User: The target is a DinB-like domain-containing protein from Vulcanimicrobiota bacterium.

Target sequence: MSAARARARRYGLRVVFADLGDWAACELLAEYDARNREIRVNRRVAGSLRGTELRRFVDLAVAHELYHHREAIGEVRRLEKRSEREAAADAFALTVVALQ

Starting minibinder: QKGKMDLESWLELENTYEEANEILDLMKEGAIEDEELIKQMEDFIEKVRELIDVFEKGKPNEEIEKEFAKKMKEINKMKKELKKKIKKKQ

Co-folded model of the target and the binder:
Amino acid sequence: MSAARARARRYGLRVVFADLGDWAACELLAEYDARNREIRVNRRVAGSLRGTELRRFVDLAVAHELYHHREAIGEVRRLEKRSEREAAADAFALTVVALQ
Amino acid sequence: QKGKMDLESWLELENTYEEANEILDLMKEGAIEDEELIKQMEDFIEKVRELIDVFEKGKPNEEIEKEFAKKMKEINKMKKELKKKIKKKQ
């Protein structure tokens, strides 16, 4: 059972698949869209996965973007540097997925 | 479209499985004391799990995709019916 998707649902966020670019450009795994209350997971990456690998990828991607939602609504302090914010999002995602 | 063996259907099934288990947990904790409805929810969850397993294990061919689409429609119909029954008990 995915804690990441359950948390996204409780925040009122939809999880969808979208084409966020190809492998020739910088690969974008997922993105958070505050305006549409949506977490978009890159279908190009997900489409190459199955079973446990797919489930883990989606869960990590969703949890990462969920951190950015928490930043946007003021639940967590927005760190000054982008690299720090991304590291915090990754750490949050690993924690959420580990508790599953 | 709806019922294809694709990522959207997989995610719909995963979400349905998880939501149904959350509801079942609440029903068993005393929110609903209708044992027949609890059994119907358990049977539903099993059917959803079986279809997720088909997605994860099967090599798609025309026959498997047709059966998948048919079962997706059944699951969505059962989901609607169960939601109505649960709503009436609240």

Expert: All structures and binding outcomes here are predictions computed by a model, not measurements.

User: What does E14R do to the starting design?

Expert: E14R makes predicted binding far weaker. Glu14, on the binder's first helix, forms salt bridges with the target's Arg5 and Arg55, and with arginine there the binder can no longer be placed reliably. The likely cause is the charge reversal, which turns attraction to those arginines into repulsion. The starting design remains the incumbent.

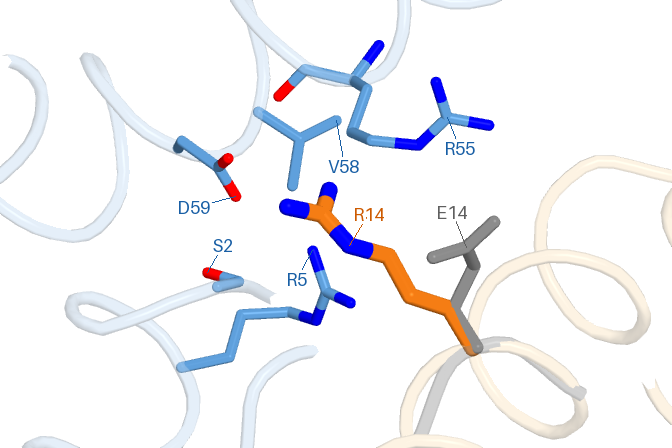
E14R laid onto the earlier pose near target Arg5 and Arg55, with the old side chain gray, the new one orange and target residues blue. These views use one predicted model apiece and draw its polar contacts as dashes; the text goes by what most predictions agree on, which may be fewer bonds.

User: How about E19Y?

Expert: Predicted affinity is about the same with E19Y. The binder's Glu19, on the first helix, only grazes target Arg9, and tyrosine finds no consistent partner. In this design there seems to be little contact to lose and none gained from a ring, so the mutation is not kept.

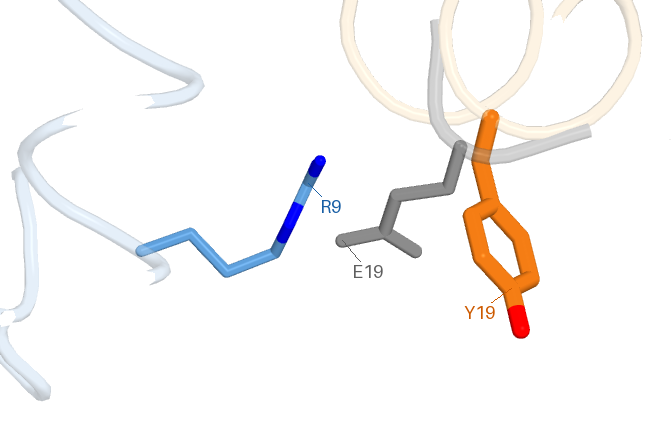
E19Y shown with the target's Arg9.

User: What happens with E14Y?

Expert: This mutant has far lower predicted affinity. Tyrosine cannot replace the glutamate's salt bridges to target Arg5 and Arg55, and no dependable binding arrangement emerges. Since a neutral ring and a positive side chain both fare badly, the negative charge probably matters here, though their greater bulk may contribute.

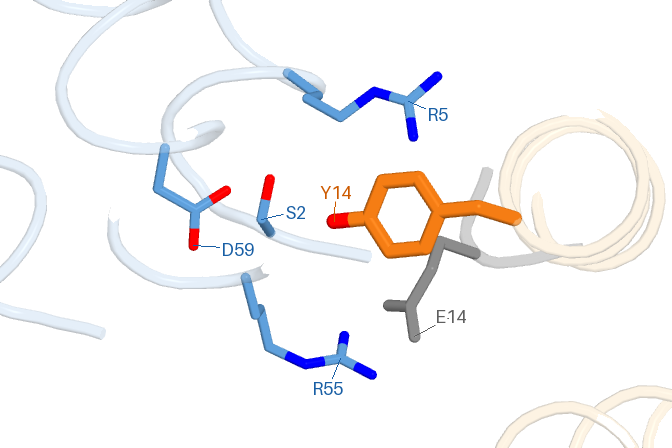
E14Y among target Ser2, Arg5, Arg55 and Asp59.

User: And F55W, on the binder's second helix?

Expert: F55W gives stronger predicted binding and becomes the incumbent. The binder's Phe55 only brushes target Arg50 and Leu54, whereas Trp55 rests against both and makes a backbone hydrogen bond to Arg50. The larger indole ring appears to reach across a gap that phenylalanine leaves, where a target loop leads into a helix.

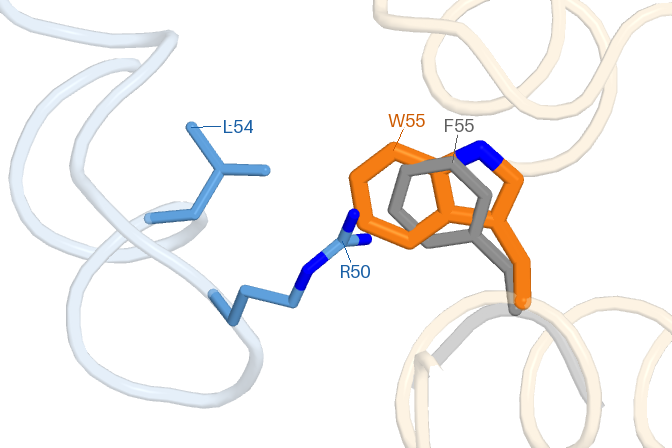
F55W beside the target's Arg50 and Leu54.

User: What does W10I do on that background?

Expert: With W10I, predicted binding is far weaker. Trp10, on the binder's first helix, lies against target Phe17, Leu54, Arg55 and Val58, while the isoleucine mutant has no convincing placement. Isoleucine is also hydrophobic, but its small, branched side chain probably cannot cover this broad patch.

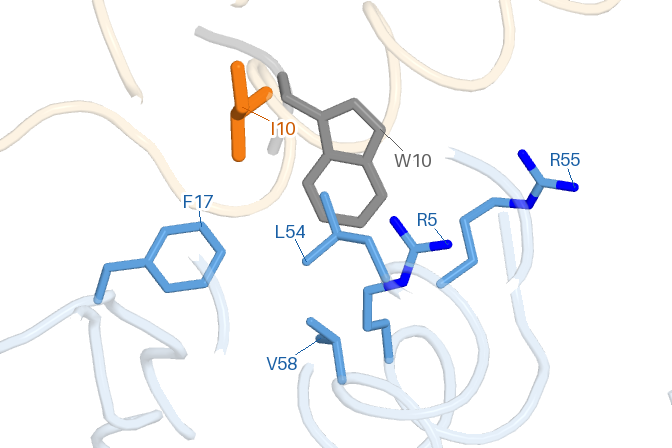
W10I with target Phe17, Leu54, Arg55 and Val58.

User: Does N21M change anything?

Expert: N21M leaves predicted affinity essentially unchanged. Asn21, on the binder's first helix, touches target Met1, and methionine does the same. A more hydrophobic side chain apparently adds little against this end of the target chain, so the incumbent keeps asparagine.

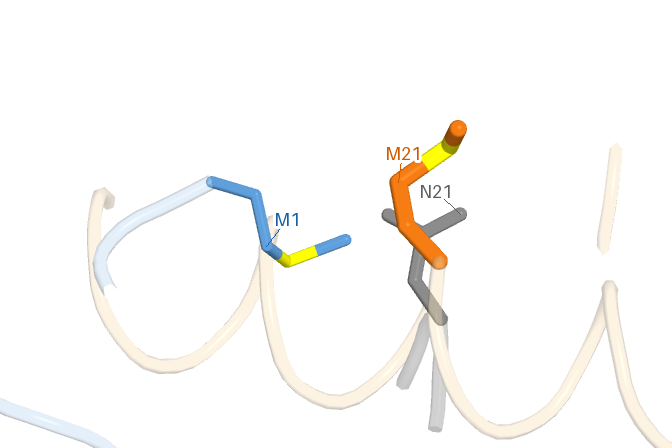
N21M next to the target's Met1.

User: How does L7K fare?

Expert: Predicted affinity is far lower for L7K. Leu7, early in the binder's first helix, nestles among target Phe17, Arg43, Ala46 and Leu54. With lysine, the binder's position becomes uncertain. Burying a charge in this largely nonpolar site is likely to be costly, especially a positive one near the target's Arg43.

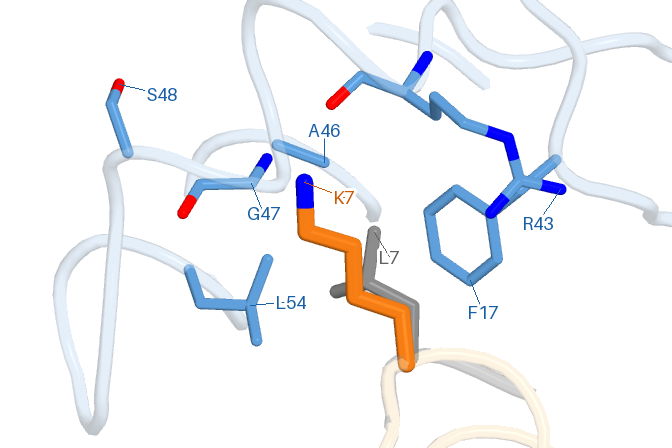
L7K laid onto the earlier pose, with target Phe17, Arg43, Ala46 and Leu54.

User: What about E8D?

Expert: E8D makes no appreciable difference to predicted binding. Glu8, on the binder's first helix, forms a salt bridge with target Arg43, and aspartate preserves it despite being one methylene shorter. The pairing seems to tolerate either length. The incumbent stays as it is.

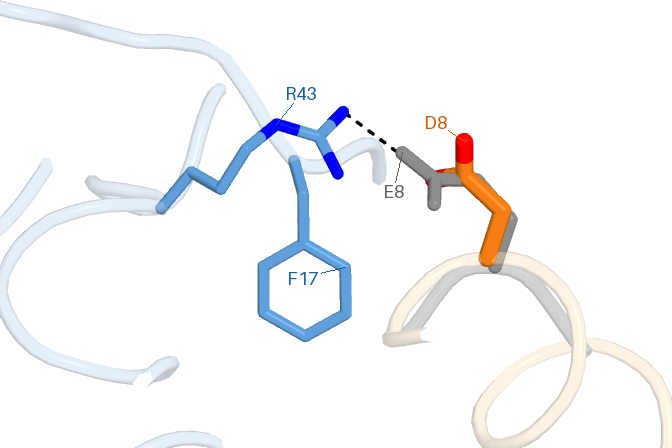
E8D with the target's Phe17 and Arg43.

User: And the same substitution further along that helix, E18D?

Expert: Predicted affinity is higher with E18D, so the incumbent now carries E18D/F55W. Like the glutamate, the binder's Asp18 touches target Met1, hydrogen-bonds to the backbone of Ser2 and forms a salt bridge with Arg5. It gives up the packing against target Ser2, while binder Glu22 gains contact with target Met1. The shorter, less flexible acid may hold the same polar interactions at less cost, but the contacts alone do not clearly explain the gain.

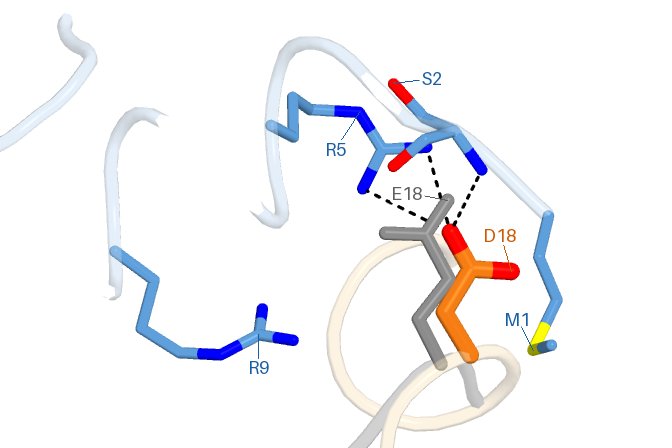
E18D among target Met1, Ser2, Arg5 and Arg9.

User: What is the result of L7N?

Expert: Predicted binding becomes far weaker. The binder's Asn7 still meets target Phe17 and Leu54 and adds a hydrogen bond to the backbone of Ala46, but loses leucine's packing against Arg43 and Ala46. Elsewhere, binder Glu8 gains contact with target Phe17, binder Glu14 stops lying against target Arg55, and binder Asn15 and Asp18 lose their hydrogen bonds to target Arg5 and Ser2, respectively. Taken with L7K, this suggests that a nonpolar side chain here helps seat the whole helix.

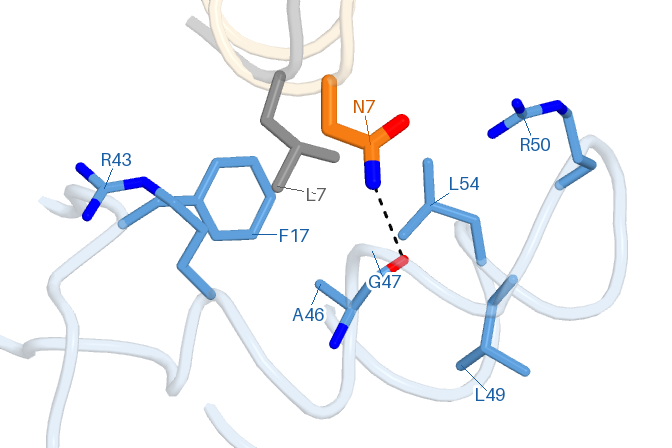
L7N surrounded by target Phe17, Arg43, Ala46 and Leu54.

User: How does E8R compare with the incumbent?

Expert: Its predicted affinity is lower. The salt bridge to target Arg43 disappears, and the binder's Arg8 only skims target Phe17. Binder Glu19 also loses its packing against target Arg9. Because aspartate is tolerated at position 8, the sign of the charge seems to matter more than the exact side chain.

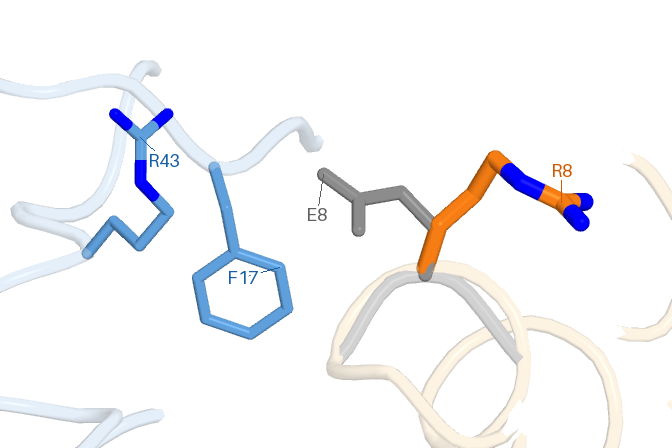
E8R near the target's Phe17 and Arg43.

User: What does E22D do?

Expert: E22D weakens predicted binding. Glu22, on the binder's first helix, touches target Met1 and forms a salt bridge with target Arg9. Aspartate retains only the Met1 contact, presumably because its shorter side chain cannot reach the arginine.

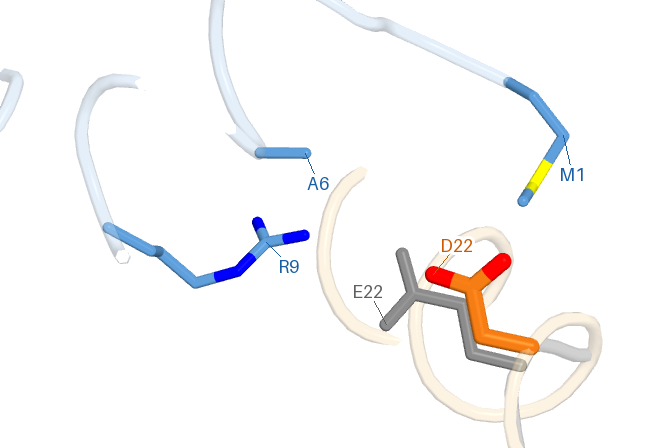
E22D with target Met1, Ala6 and Arg9.

User: What if E8D is made now, alongside E18D/F55W?

Expert: Once again, predicted binding is about the same. The binder's Asp8 pairs with target Arg43 just as Glu8 does, so either acid appears to serve on both backgrounds. The incumbent retains glutamate.

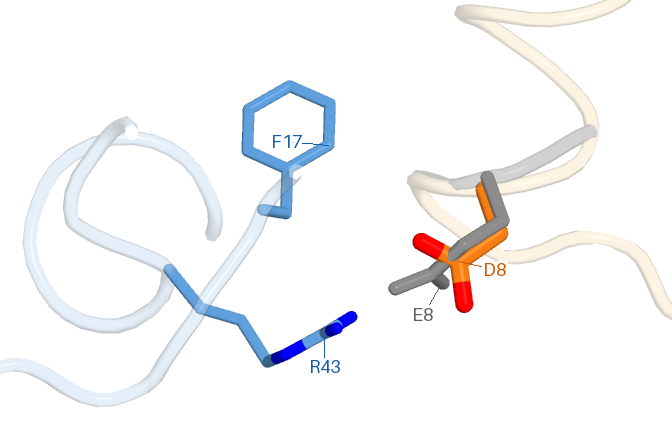
E8D alongside target Phe17 and Arg43.

User: And E19D?

Expert: Predicted affinity is lower with E19D. In the incumbent, the binder's Glu19 lies along target Arg9 and forms a salt bridge with it, a fuller contact than in the starting design. Aspartate keeps the bridge but loses the packing, which may account for the drop. The indifference to E19Y belongs to the earlier background, where this position is hardly engaged.

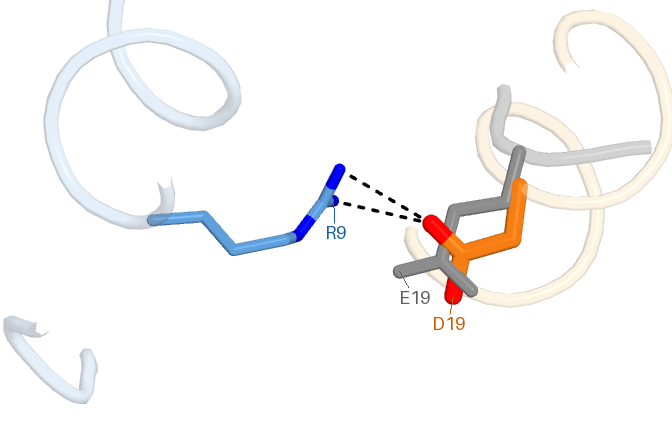
E19D beside the target's Arg9.

User: How does W10F turn out?

Expert: W10F leaves predicted binding far weaker. Where tryptophan spans target Phe17, Leu54, Arg55 and Val58, phenylalanine yields no trustworthy bound structure. An aromatic ring alone seems insufficient, and together with W10I this points to the size and shape of the indole.

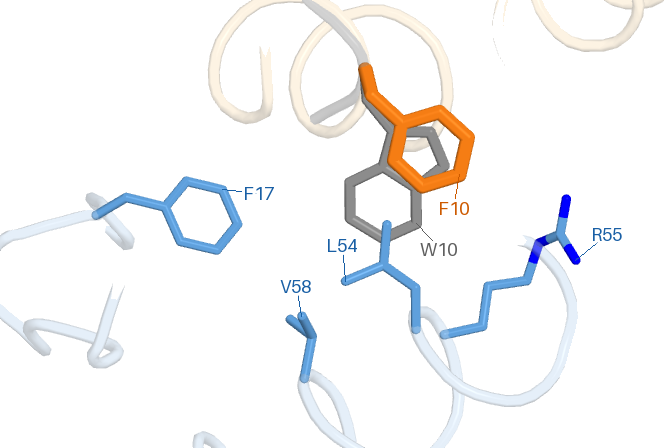
W10F laid onto the earlier pose, with target Phe17, Leu54, Arg55 and Val58.

User: What happens with D18V?

Expert: The mutant's predicted affinity is far lower. The binder's Val18 touches target Ala6, in place of aspartate's contact with Met1, hydrogen bond to the Ser2 backbone and salt bridge with Arg5.

Other contacts shift too. Binder Leu11 and Glu14 gain packing against target Val16 and Arg5, respectively, and binder Glu22 gains a salt bridge to target Arg10 while leaving Met1. Binder Glu14 loses its packing against target Arg55, and binder Asn15 its hydrogen bond to target Arg5. The new contacts apparently cannot make up for the polar anchoring that either acid provides at position 18.

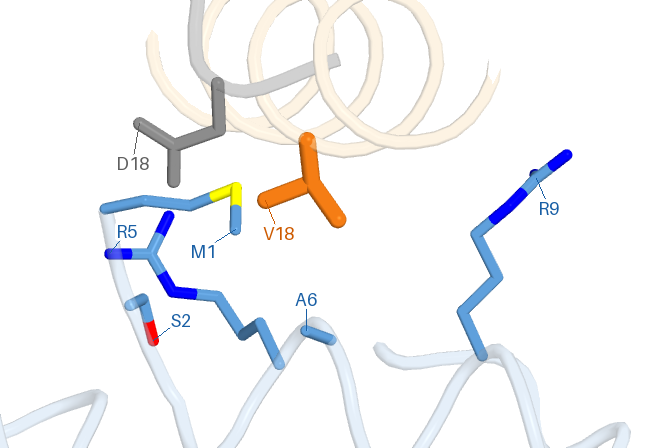
D18V among target Met1, Ser2, Arg5 and Ala6.

User: What about W10K?

Expert: Predicted binding is far weaker for W10K. Tryptophan's fit against target Phe17, Leu54, Arg55 and Val58 gives way to a complex that cannot be modelled with confidence. Like isoleucine and phenylalanine, lysine lacks the broad indole surface, and its positive charge near target Arg55 is probably a further penalty.

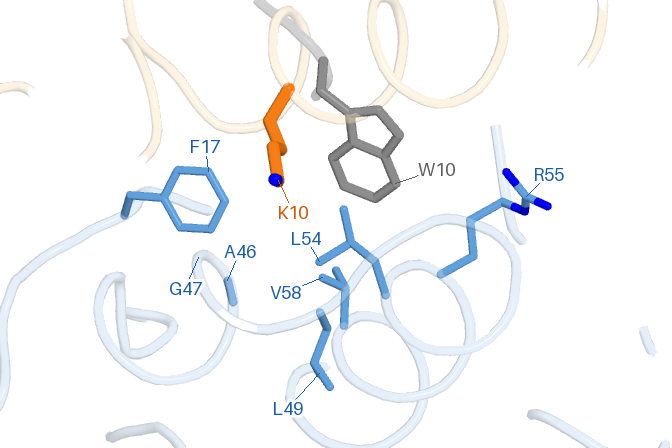
W10K shown with target Phe17, Leu54, Arg55 and Val58.

User: What does E56I do?

Expert: E56I lowers predicted affinity. Glu56, on the binder's second helix, sits against target Gly51 and forms a salt bridge with target Arg55. Isoleucine keeps the glycine contact but has no charge to offer the arginine, so the missing bridge is the likely cost.

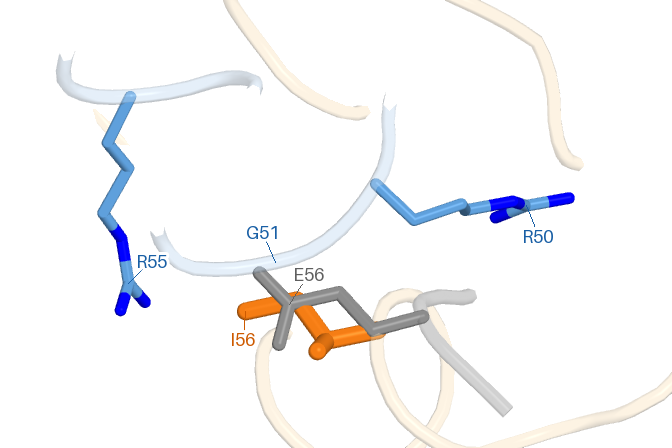
E56I near target Arg50, Gly51 and Arg55.

User: How does N15R fare?

Expert: With N15R, predicted binding is weaker. Asn15, on the binder's first helix, hydrogen-bonds to target Arg5. Arginine instead lies against target Arg9, bringing positive charges together. Binder Asp18 also loses its salt bridge to target Arg5, and binder Glu14 its packing against target Arg55. Repulsion and the disturbed neighbours probably both contribute.

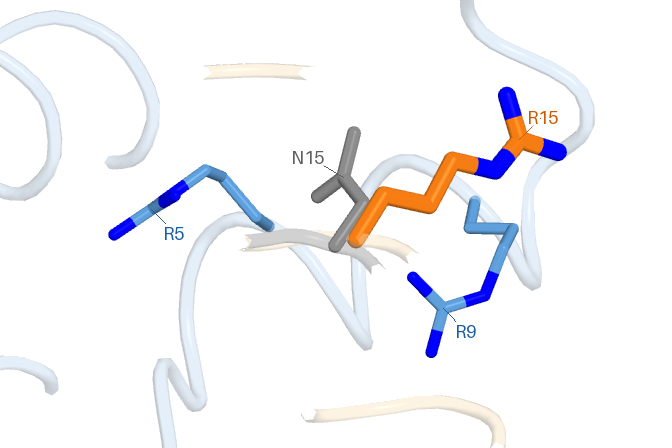
N15R with the target's Arg5 and Arg9.

User: Which design is best overall?

Expert: It is the incumbent carrying E18D/F55W, whose predicted binding is far stronger than the starting design's and whose interface is modelled with confidence.

Final sequence: QKGKMDLESWLELENTYDEANEILDLMKEGAIEDEELIKQMEDFIEKVRELIDVWEKGKPNEEIEKEFAKKMKEINKMKKELKKKIKKKQ

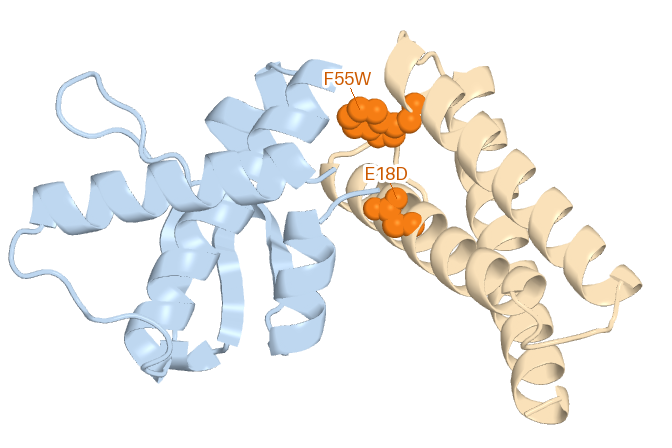
The whole final complex, with the target pale blue, the binder pale orange and the E18D/F55W side chains as orange spheres.

User: What does this target want from a binder?

Expert: The predictions favor a closely fitted hydrophobic patch flanked by acids that meet the target's arginines. The binder's Leu7 and Trp10 cover the surface around target Phe17 and Leu54, and binder Trp55 extends that coverage toward target Arg50. Binder Leu11 also rests against target Val15 and Phe17, though no mutant tests it.

Among the polar positions, they favor binder Glu14 between target Arg5 and Arg55, binder Asn15 hydrogen-bonding to target Arg5, and binder Glu56 paired with target Arg55. The preferred length of an acid depends on the site. Aspartate suits binder position 18, beside target Ser2 and Arg5, while glutamate suits positions 19 and 22, which reach to target Arg9. Either serves at position 8, opposite target Arg43. Binder position 21 accepts asparagine or methionine about equally.

The predictions argue against polar or charged replacements for the binder's Leu7, smaller side chains in place of its Trp10, and arginine at positions 8, 14 or 15, where the target is already positive. They also disfavor removing the acids at binder positions 14, 18 and 56, or shortening those at 19 and 22.